# Shaping a nanobody against a cyanobacterial transcriptional regulator

The target is a transcriptional regulator from Cyanobacteriota, or possibly one domain of it. The site is largely helical, with aromatic, aliphatic and polar side chains next to an acidic loop.

Target sequence: MKEMKMPTSDSYRESLIESLKDAEHAGGFIGAILEEKDPEPALLRNAIRKVIEARIRMNALSESAKEHHEKLDKMLTESGGSEIYCLVELLEALGFKLEITVADPEWSADSESTDFGESELSPEPANL

Starting nanobody (VHH): QVQLVESGGGLVQAGDSLRLSCAASGRTSGVFLMGWFRQAPGKERERVASIITFSGRTDYADSVKGRFTISRDNAKRTLYLQMNTLKPEDTAVYYCAADYAMIRDYWGQGTQVTVSS

Predicted starting complex, target first:
Amino acid sequence: MKEMKMPTSDSYRESLIESLKDAEHAGGFIGAILEEKDPEPALLRNAIRKVIEARIRMNALSESAKEHHEKLDKMLTESGGSEIYCLVELLEALGFKLEITVADPEWSADSESTDFGESELSPEPANL
Amino acid sequence: QVQLVESGGGLVQAGDSLRLSCAASGRTSGVFLMGWFRQAPGKERERVASIITFSGRTDYADSVKGRFTISRDNAKRTLYLQMNTLKPEDTAVYYCAADYAMIRDYWGQGTQVTVSS
């Protein structure tokens, strides 16, 4: 059978990118890609590009995010992110799970913890 | 490499139901978008339904909304298309397809669905 590219209808590809405008869904997308055990070299780079495309369509890509993406995209093009996947594998072997979640704007450490000098996530000074 | 094998096609009467299956094997963890496509004789291939594998979000062509349902069983690595209230215009070769992270597409060999009036 002759190999045929999956037809690109406007609704097909648009459905994926449109879904990535949801920040929680975008985080889940990246997380699923990082769980890939034997990724093809371009997998992570292309996934990040789609998340970035969604932010661009929302006019919601900050200058900082653009700069970080440009640096990361070059590195991923050269390496495929092997060190990132190695870290994920190590964390899983140590019993941790890497999850990508939306930062909560109302969950600002600056507004809750700066007056007392410790966050609720820090160990107490007397015992770690 | 992802391999896709369709089954469940056949000859049915208008108004009947039919369920297509697509067994996926190989390196399927990088597949985040799957779909069913069809091609009738003399026509271009068209999308029937698609599903985003990690969220379950689905999308359908207008011509099949309300009659067809796409679903997936992650554990069995199988994509389904439930086709209800079939019409003669649904006659086509149905293809399973997988988009591996927008890098490349994989296609099954197709299964014939024929709906007689």

Every structure and binding effect described here is predicted by computation, not measured. Numbering runs sequentially along each chain, not by an antibody scheme. A script makes each set of substitutions in the parent, meaning the best design so far. The starting nanobody cannot be placed on the target with confidence.

## CDR2 and CDR3 against the helices

What happens with S to H at position 50 in CDR2 and M to F at position 102 in CDR3? The design ranks better and becomes the parent. A defined pose emerges, with binder H50 hydrogen-bonding to target S15 and binder F102 resting against target R13, L16 and K50. An aromatic ring plausibly suits leucine and the hydrocarbon stems of basic residues, although either substitution could account for the gain.

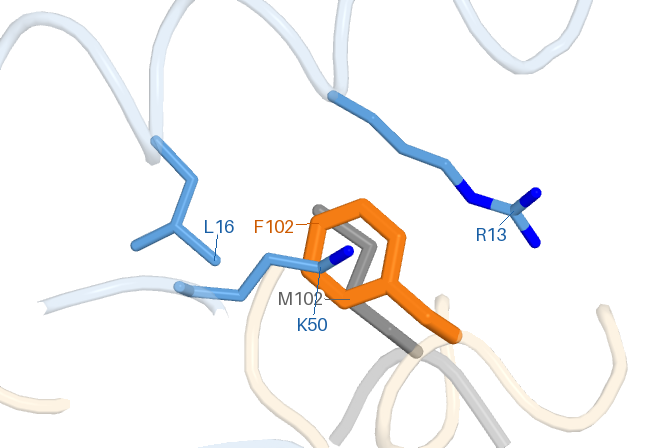
M to F at position 102, with the old side chain in gray, the new one in orange, and target R13, L16 and K50 in blue. Throughout, dashed lines are the polar contacts of just the one model drawn; the discussion ignores those that don't recur across predictions.

How do I to P at position 103 and R to S at position 104, both in CDR3, fare? They are predicted to be neutral, so the parent stays. Position 103 trades contact with target A42 for a backbone hydrogen bond to target R13, and position 104 loses its salt bridge to target E40. New CDR2 contacts with target H25 and A32 may compensate.

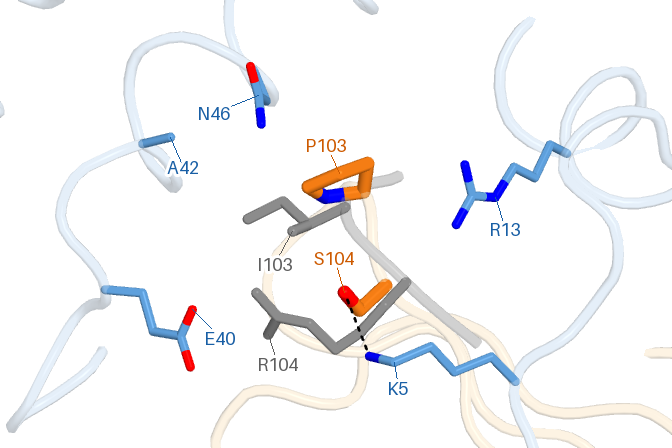
I to P at position 103 and R to S at position 104, near target R13, E40 and A42.

What does F to G at position 102 do? Predicted affinity is lower, and the parent is kept. With the ring gone from target R13, L16 and K50, the pose becomes uncertain again. Binder H50 is still present, which suggests that it cannot hold the interface without a side chain at 102.

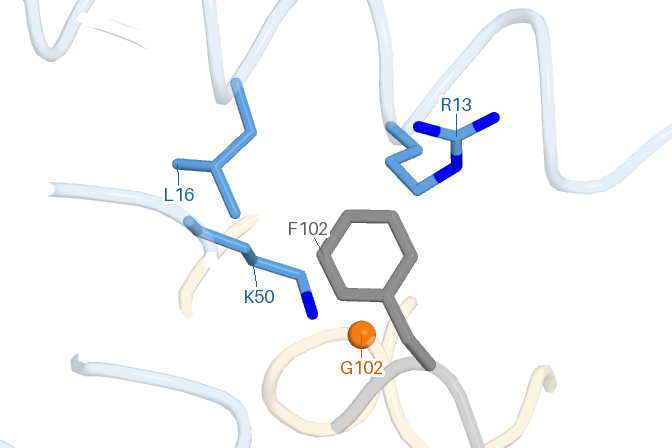
F to G at position 102, with target R13, L16 and K50.

Does R to K at position 57 in CDR2 matter? The design ranks about the same and is not adopted. Arginine touches and hydrogen-bonds to target H25, while lysine finds no lasting partner, so that interaction appears dispensable.

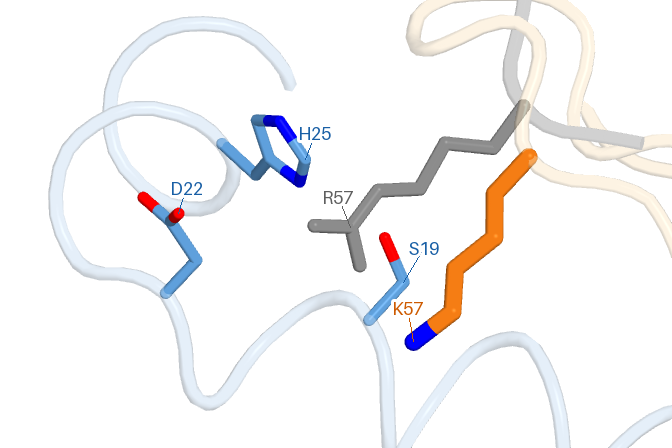
R to K at position 57, with target S19, D22 and H25.

## CDR1, the helical face and the acidic loop

What follows from F to Y at position 32 in CDR1? Predicted affinity is much higher, and this design becomes the parent. Phenylalanine lies against target F29 and I33, whereas tyrosine meets target I33 and L43 and hydrogen-bonds to E36. It probably suits this boundary because its ring covers nonpolar surface while its hydroxyl reaches an acid.

The pose also shifts, so the benefit may be spread more widely. Binder F54, S55 and A97 gain contacts with target A32, H25 and Y12, respectively, while binder F102 leaves target R13 and binder R104 loses its salt bridge.

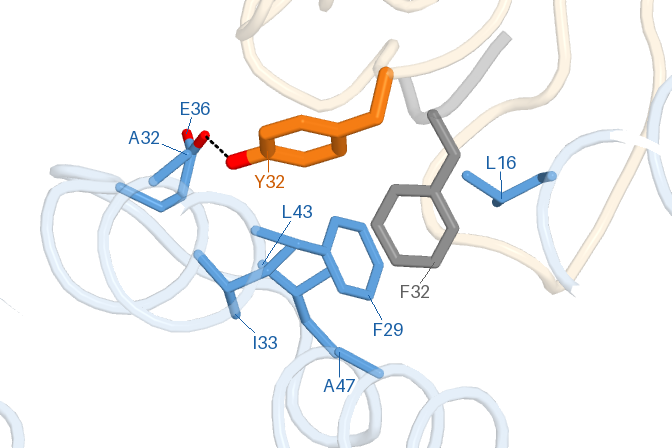
F to Y at position 32, with target F29, I33, E36 and L43.

What about L to I at position 33 in CDR1 with A to V at position 97 in CDR3? The pair is computed to be neutral, and the parent stands. Isoleucine keeps target Y12 and L16 but loses R13, and valine adds a backbone hydrogen bond to target Y12. Elsewhere, binder D99 loses its bonds to target Y12 and R13, so gains and losses may cancel.

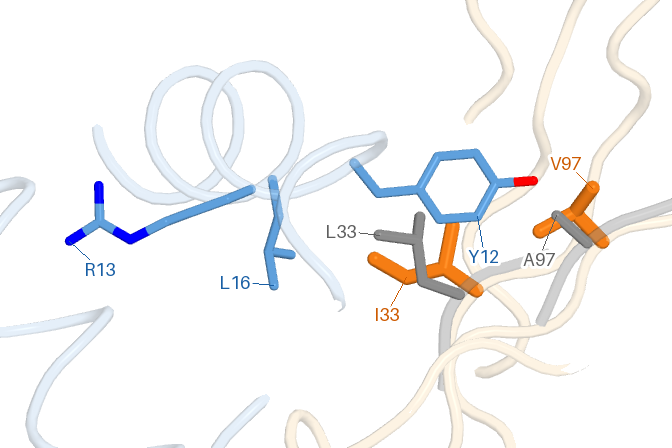
L to I at position 33 and A to V at position 97, with target Y12, R13 and L16.

How does CDR1 respond to Y to F at position 32 and G to D at position 35? The design ranks far worse and is dropped. No reliable pose remains. Phenylalanine lacks the hydroxyl that reaches target E36, yet the earlier parent with F32 has a defined pose and differs from this design only at position 35. That implicates the aspartate, which may force bulk and charge into the space where glycine just grazes target Y12.

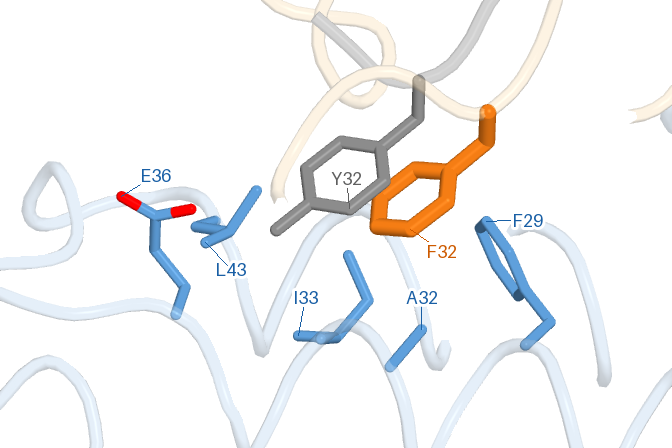
Y to F at position 32, with target F29, I33, E36 and L43.

What is the effect of G to N at position 30 in CDR1? It is computed to be favorable and is carried forward. Glycine hardly reaches target E36. Asparagine settles against target E36, P39 and E40, with a backbone hydrogen bond to E36 and hydrogen bonds to the main chain of D38 and E40. A neutral amide likely suits this loop because it can bond to exposed backbone without adding negative charge. Binder A101 also gains a backbone bond to target N46, while contacts with target M4 and P7 are lost.

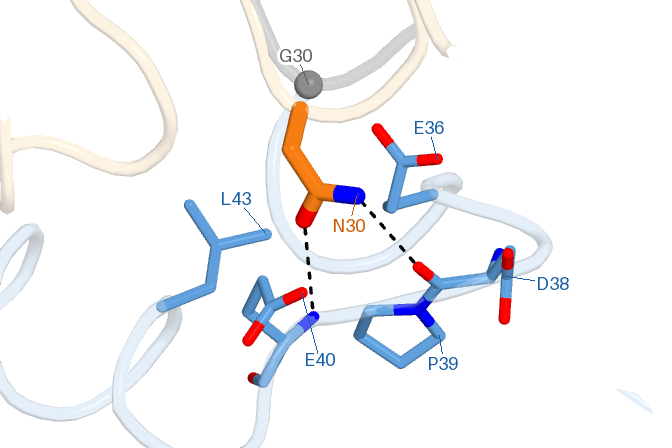
G to N at position 30, beside target E36, D38, P39 and E40.

What comes of R to H at position 27 in CDR1 and H to N at position 50 in CDR2? Together they are predicted to be beneficial, giving a new parent. Binder H27 hydrogen-bonds to target D38 but gives up arginine's salt bridges to D38 and E40. Binder N50 keeps histidine's contact with target Y12 and its bond to S15. The smaller residue may let its neighbors approach, since binder D59 now bonds to target S15 and binder R57 meets target D22. Neither substitution can be credited alone.

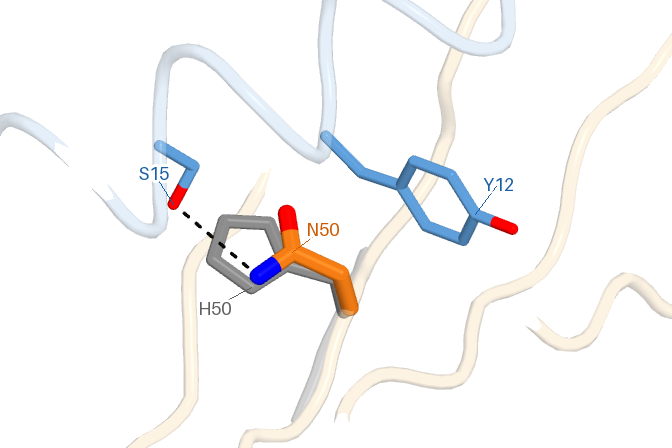
H to N at position 50, with target Y12 and S15.

## Around target Y12 and R13

Does R to D at position 104 in CDR3 change the prediction? Predicted affinity is essentially unchanged, and the parent remains. Either side chain only brushes target R13, although binder D99 loses some contact with that residue. Position 104 seems too peripheral for a charge reversal to count.

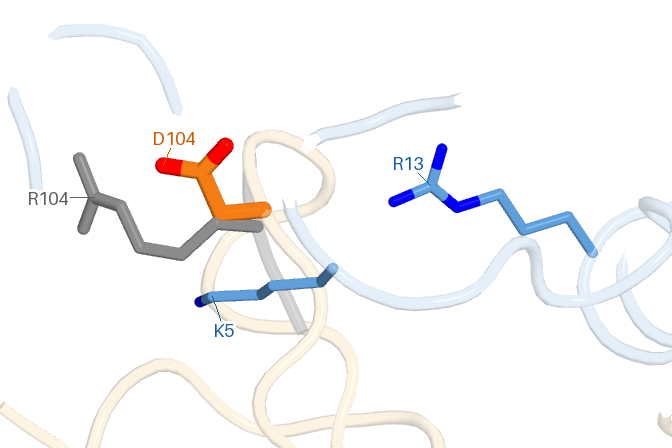
R to D at position 104, near target K5 and R13.

Where do L to K at position 33 in CDR1 and F to W at position 102 in CDR3 lead? They are computed to be unfavorable and are not kept. Tryptophan retains phenylalanine's contacts, by now target L16, F29, L43, N46, A47 and K50, and adds I33. Lysine leaves target R13 and bonds to S15 and the Y12 backbone, while binder D59 and D99 lose their hydrogen bonds to those residues. Burying a charge beside target L16 may be costly, or the larger ring may strain the fit.

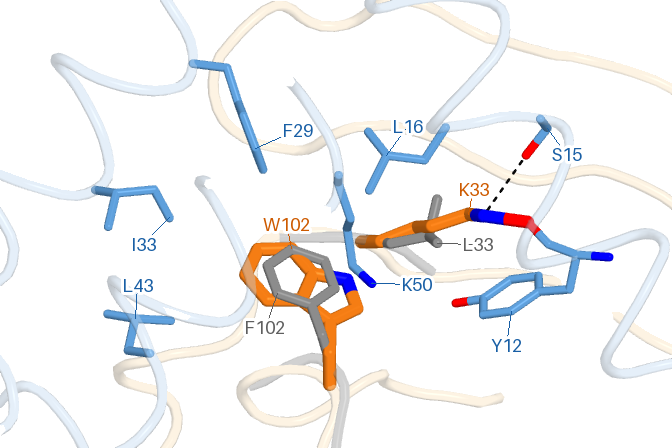
F to W at position 102 and L to K at position 33, with target Y12, S15, L16, F29 and I33.

How does a design with S to Y at position 55 in CDR2 and D to T at position 99 in CDR3 compare? It ranks worse, leaving the parent in place. Tyrosine touches target H25 without serine's hydrogen bond. Threonine still bonds to target Y12 but cannot replace aspartate's salt bridge to target R13. Either loss could outweigh the new framework contacts with target K5 and M6.

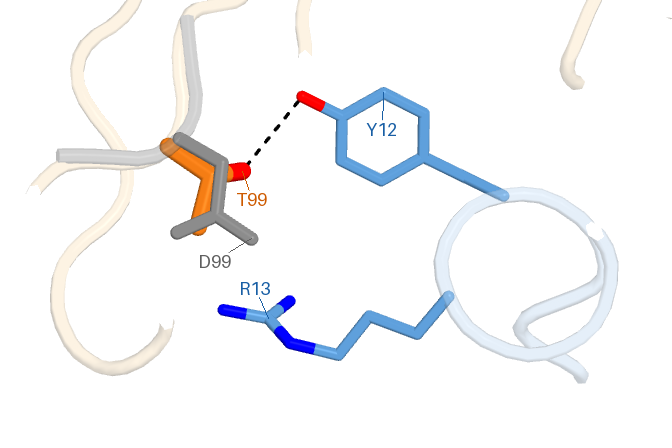
D to T at position 99, with target Y12 and R13.

## The surfaces around target H25 and E40

What results from F to R at position 54 in CDR2 and Y to R at position 100 in CDR3? The pair is predicted to be strongly deleterious and is discarded. In the parent, binder F54 covers target H25, G28, F29 and A32, and binder Y100 hydrogen-bonds to target E40. With both arginines, the nanobody has no dependable placement. The shallow patch formed by glycine and alanine probably prefers a flat ring to a charge, though position 100 may share the blame.

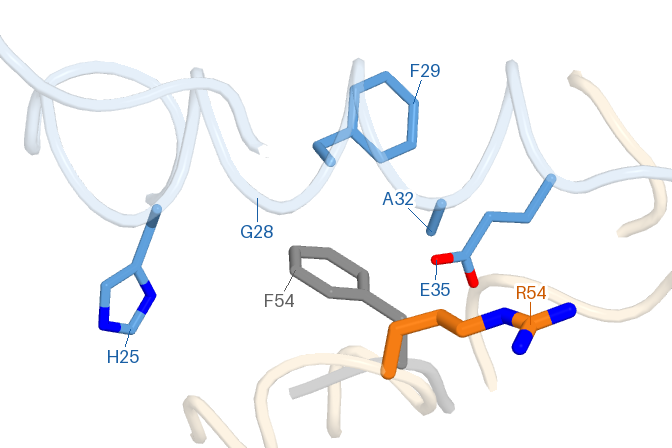
F to R at position 54, with target H25, G28, F29 and A32.

And I to L at position 103 with R to Y at position 104? These CDR3 substitutions rank level with the parent, which is retained. Leucine sits more firmly against target A42, and binder F102 gains target I33, but tyrosine only skims target E3 and R13. Once more, these positions appear tolerant.

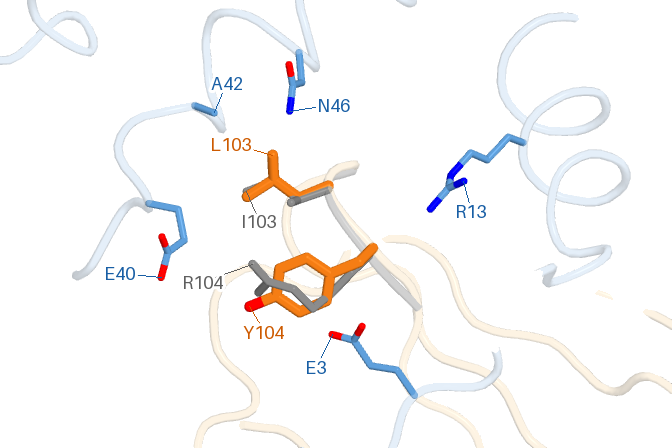
I to L at position 103 and R to Y at position 104, near target E3, R13 and A42.

What do S to I at position 29 in CDR1 and I to F at position 52 in CDR2 bring? Predicted affinity is much lower, so neither is kept. Position 29 loses its faint contact with target E36 and D38, while position 52 keeps target L16 and H25 and adds S19. Binder N30 still bonds to target E36, but loses its backbone-mediated bonds to E36 and D38 and its contact with P39. Either bulkier residue might be disturbing the fit along the acidic loop.

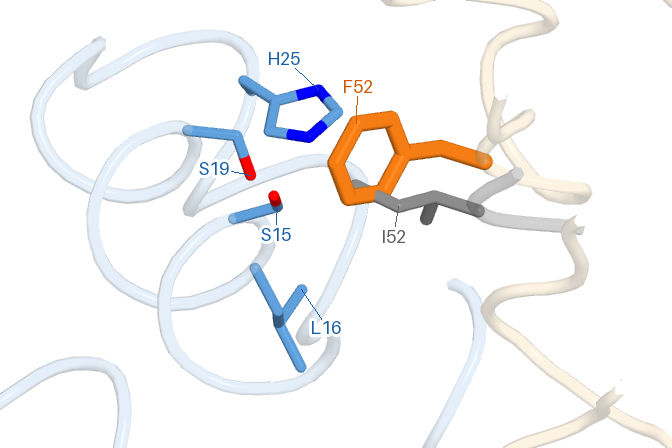
I to F at position 52, with target L16, S19 and H25.

How does S to K at position 55 in CDR2 turn out? It is computed to be highly unfavorable, and serine stays. The hydrogen bond to target H25 disappears, lysine makes no stable contact, and binder D99 loses some contact with target R13. A short polar side chain seems to fit best, although these changes hardly explain so large an effect.

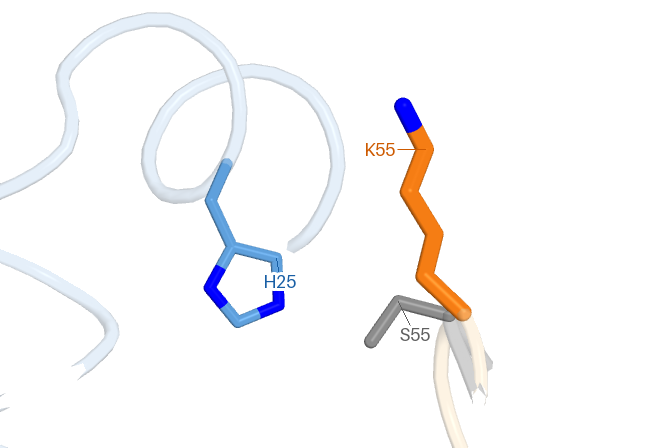
S to K at position 55, beside target H25.

What happens in CDR2 with N to I at position 50 and F to G at position 54? The design ranks far worse and is set aside. Its pose cannot be assigned with confidence. Isoleucine cannot supply asparagine's hydrogen bond to target S15, and glycine has no ring to cover target G28 and A32. Both losses may contribute.

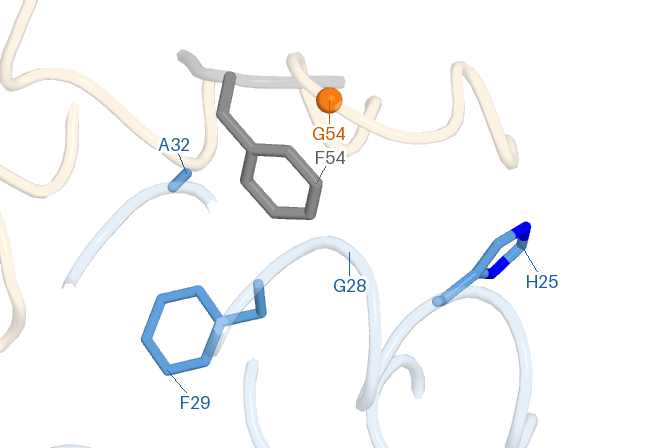
F to G at position 54, with target H25, G28, F29 and A32.

## The interface as a whole

The best design carries R to H at position 27, G to N at position 30, F to Y at position 32, S to N at position 50 and M to F at position 102. It ranks far better than the start, and its interface is predicted with confidence.

Final sequence: QVQLVESGGGLVQAGDSLRLSCAASGHTSNVYLMGWFRQAPGKERERVANIITFSGRTDYADSVKGRFTISRDNAKRTLYLQMNTLKPEDTAVYYCAADYAFIRDYWGQGTQVTVSS

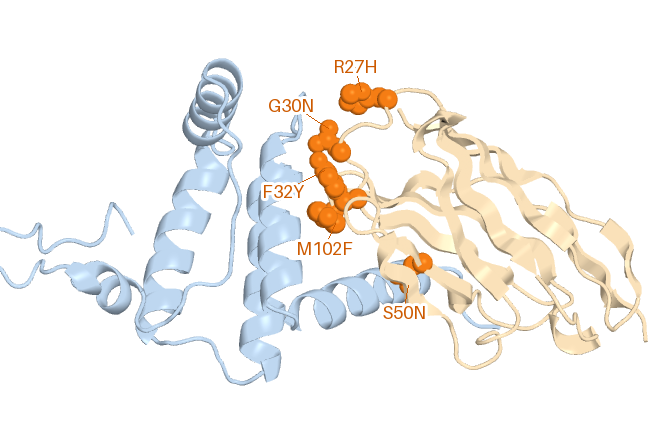
The final complex, with the target in pale blue, the binder in pale orange and side chains that differ from the start as orange spheres.

The predictions favor aromatic rings on the target's helices, bordered by compact polar groups. The clearest evidence supports binder Y32 between target I33, L43 and E36, binder F102 among target L16, F29 and L43, binder N30 along the acidic loop, and binder S55 bonding to target H25.

Paired substitutions give less direct support to a ring at binder position 54, aliphatic residues at 33 and 52, a hydrogen-bonding residue at 50 for target S15, and an acid at 99 for target R13. Binder positions 57, 103 and 104 tolerate the replacements tried.

The predictions disfavor glycine at 102, lysine at 55 and aspartate at 35, and less certainly, positive charge at 33 or 54. Extra bulk is best avoided where it displaces existing hydrogen bonds, even when it brings new contacts.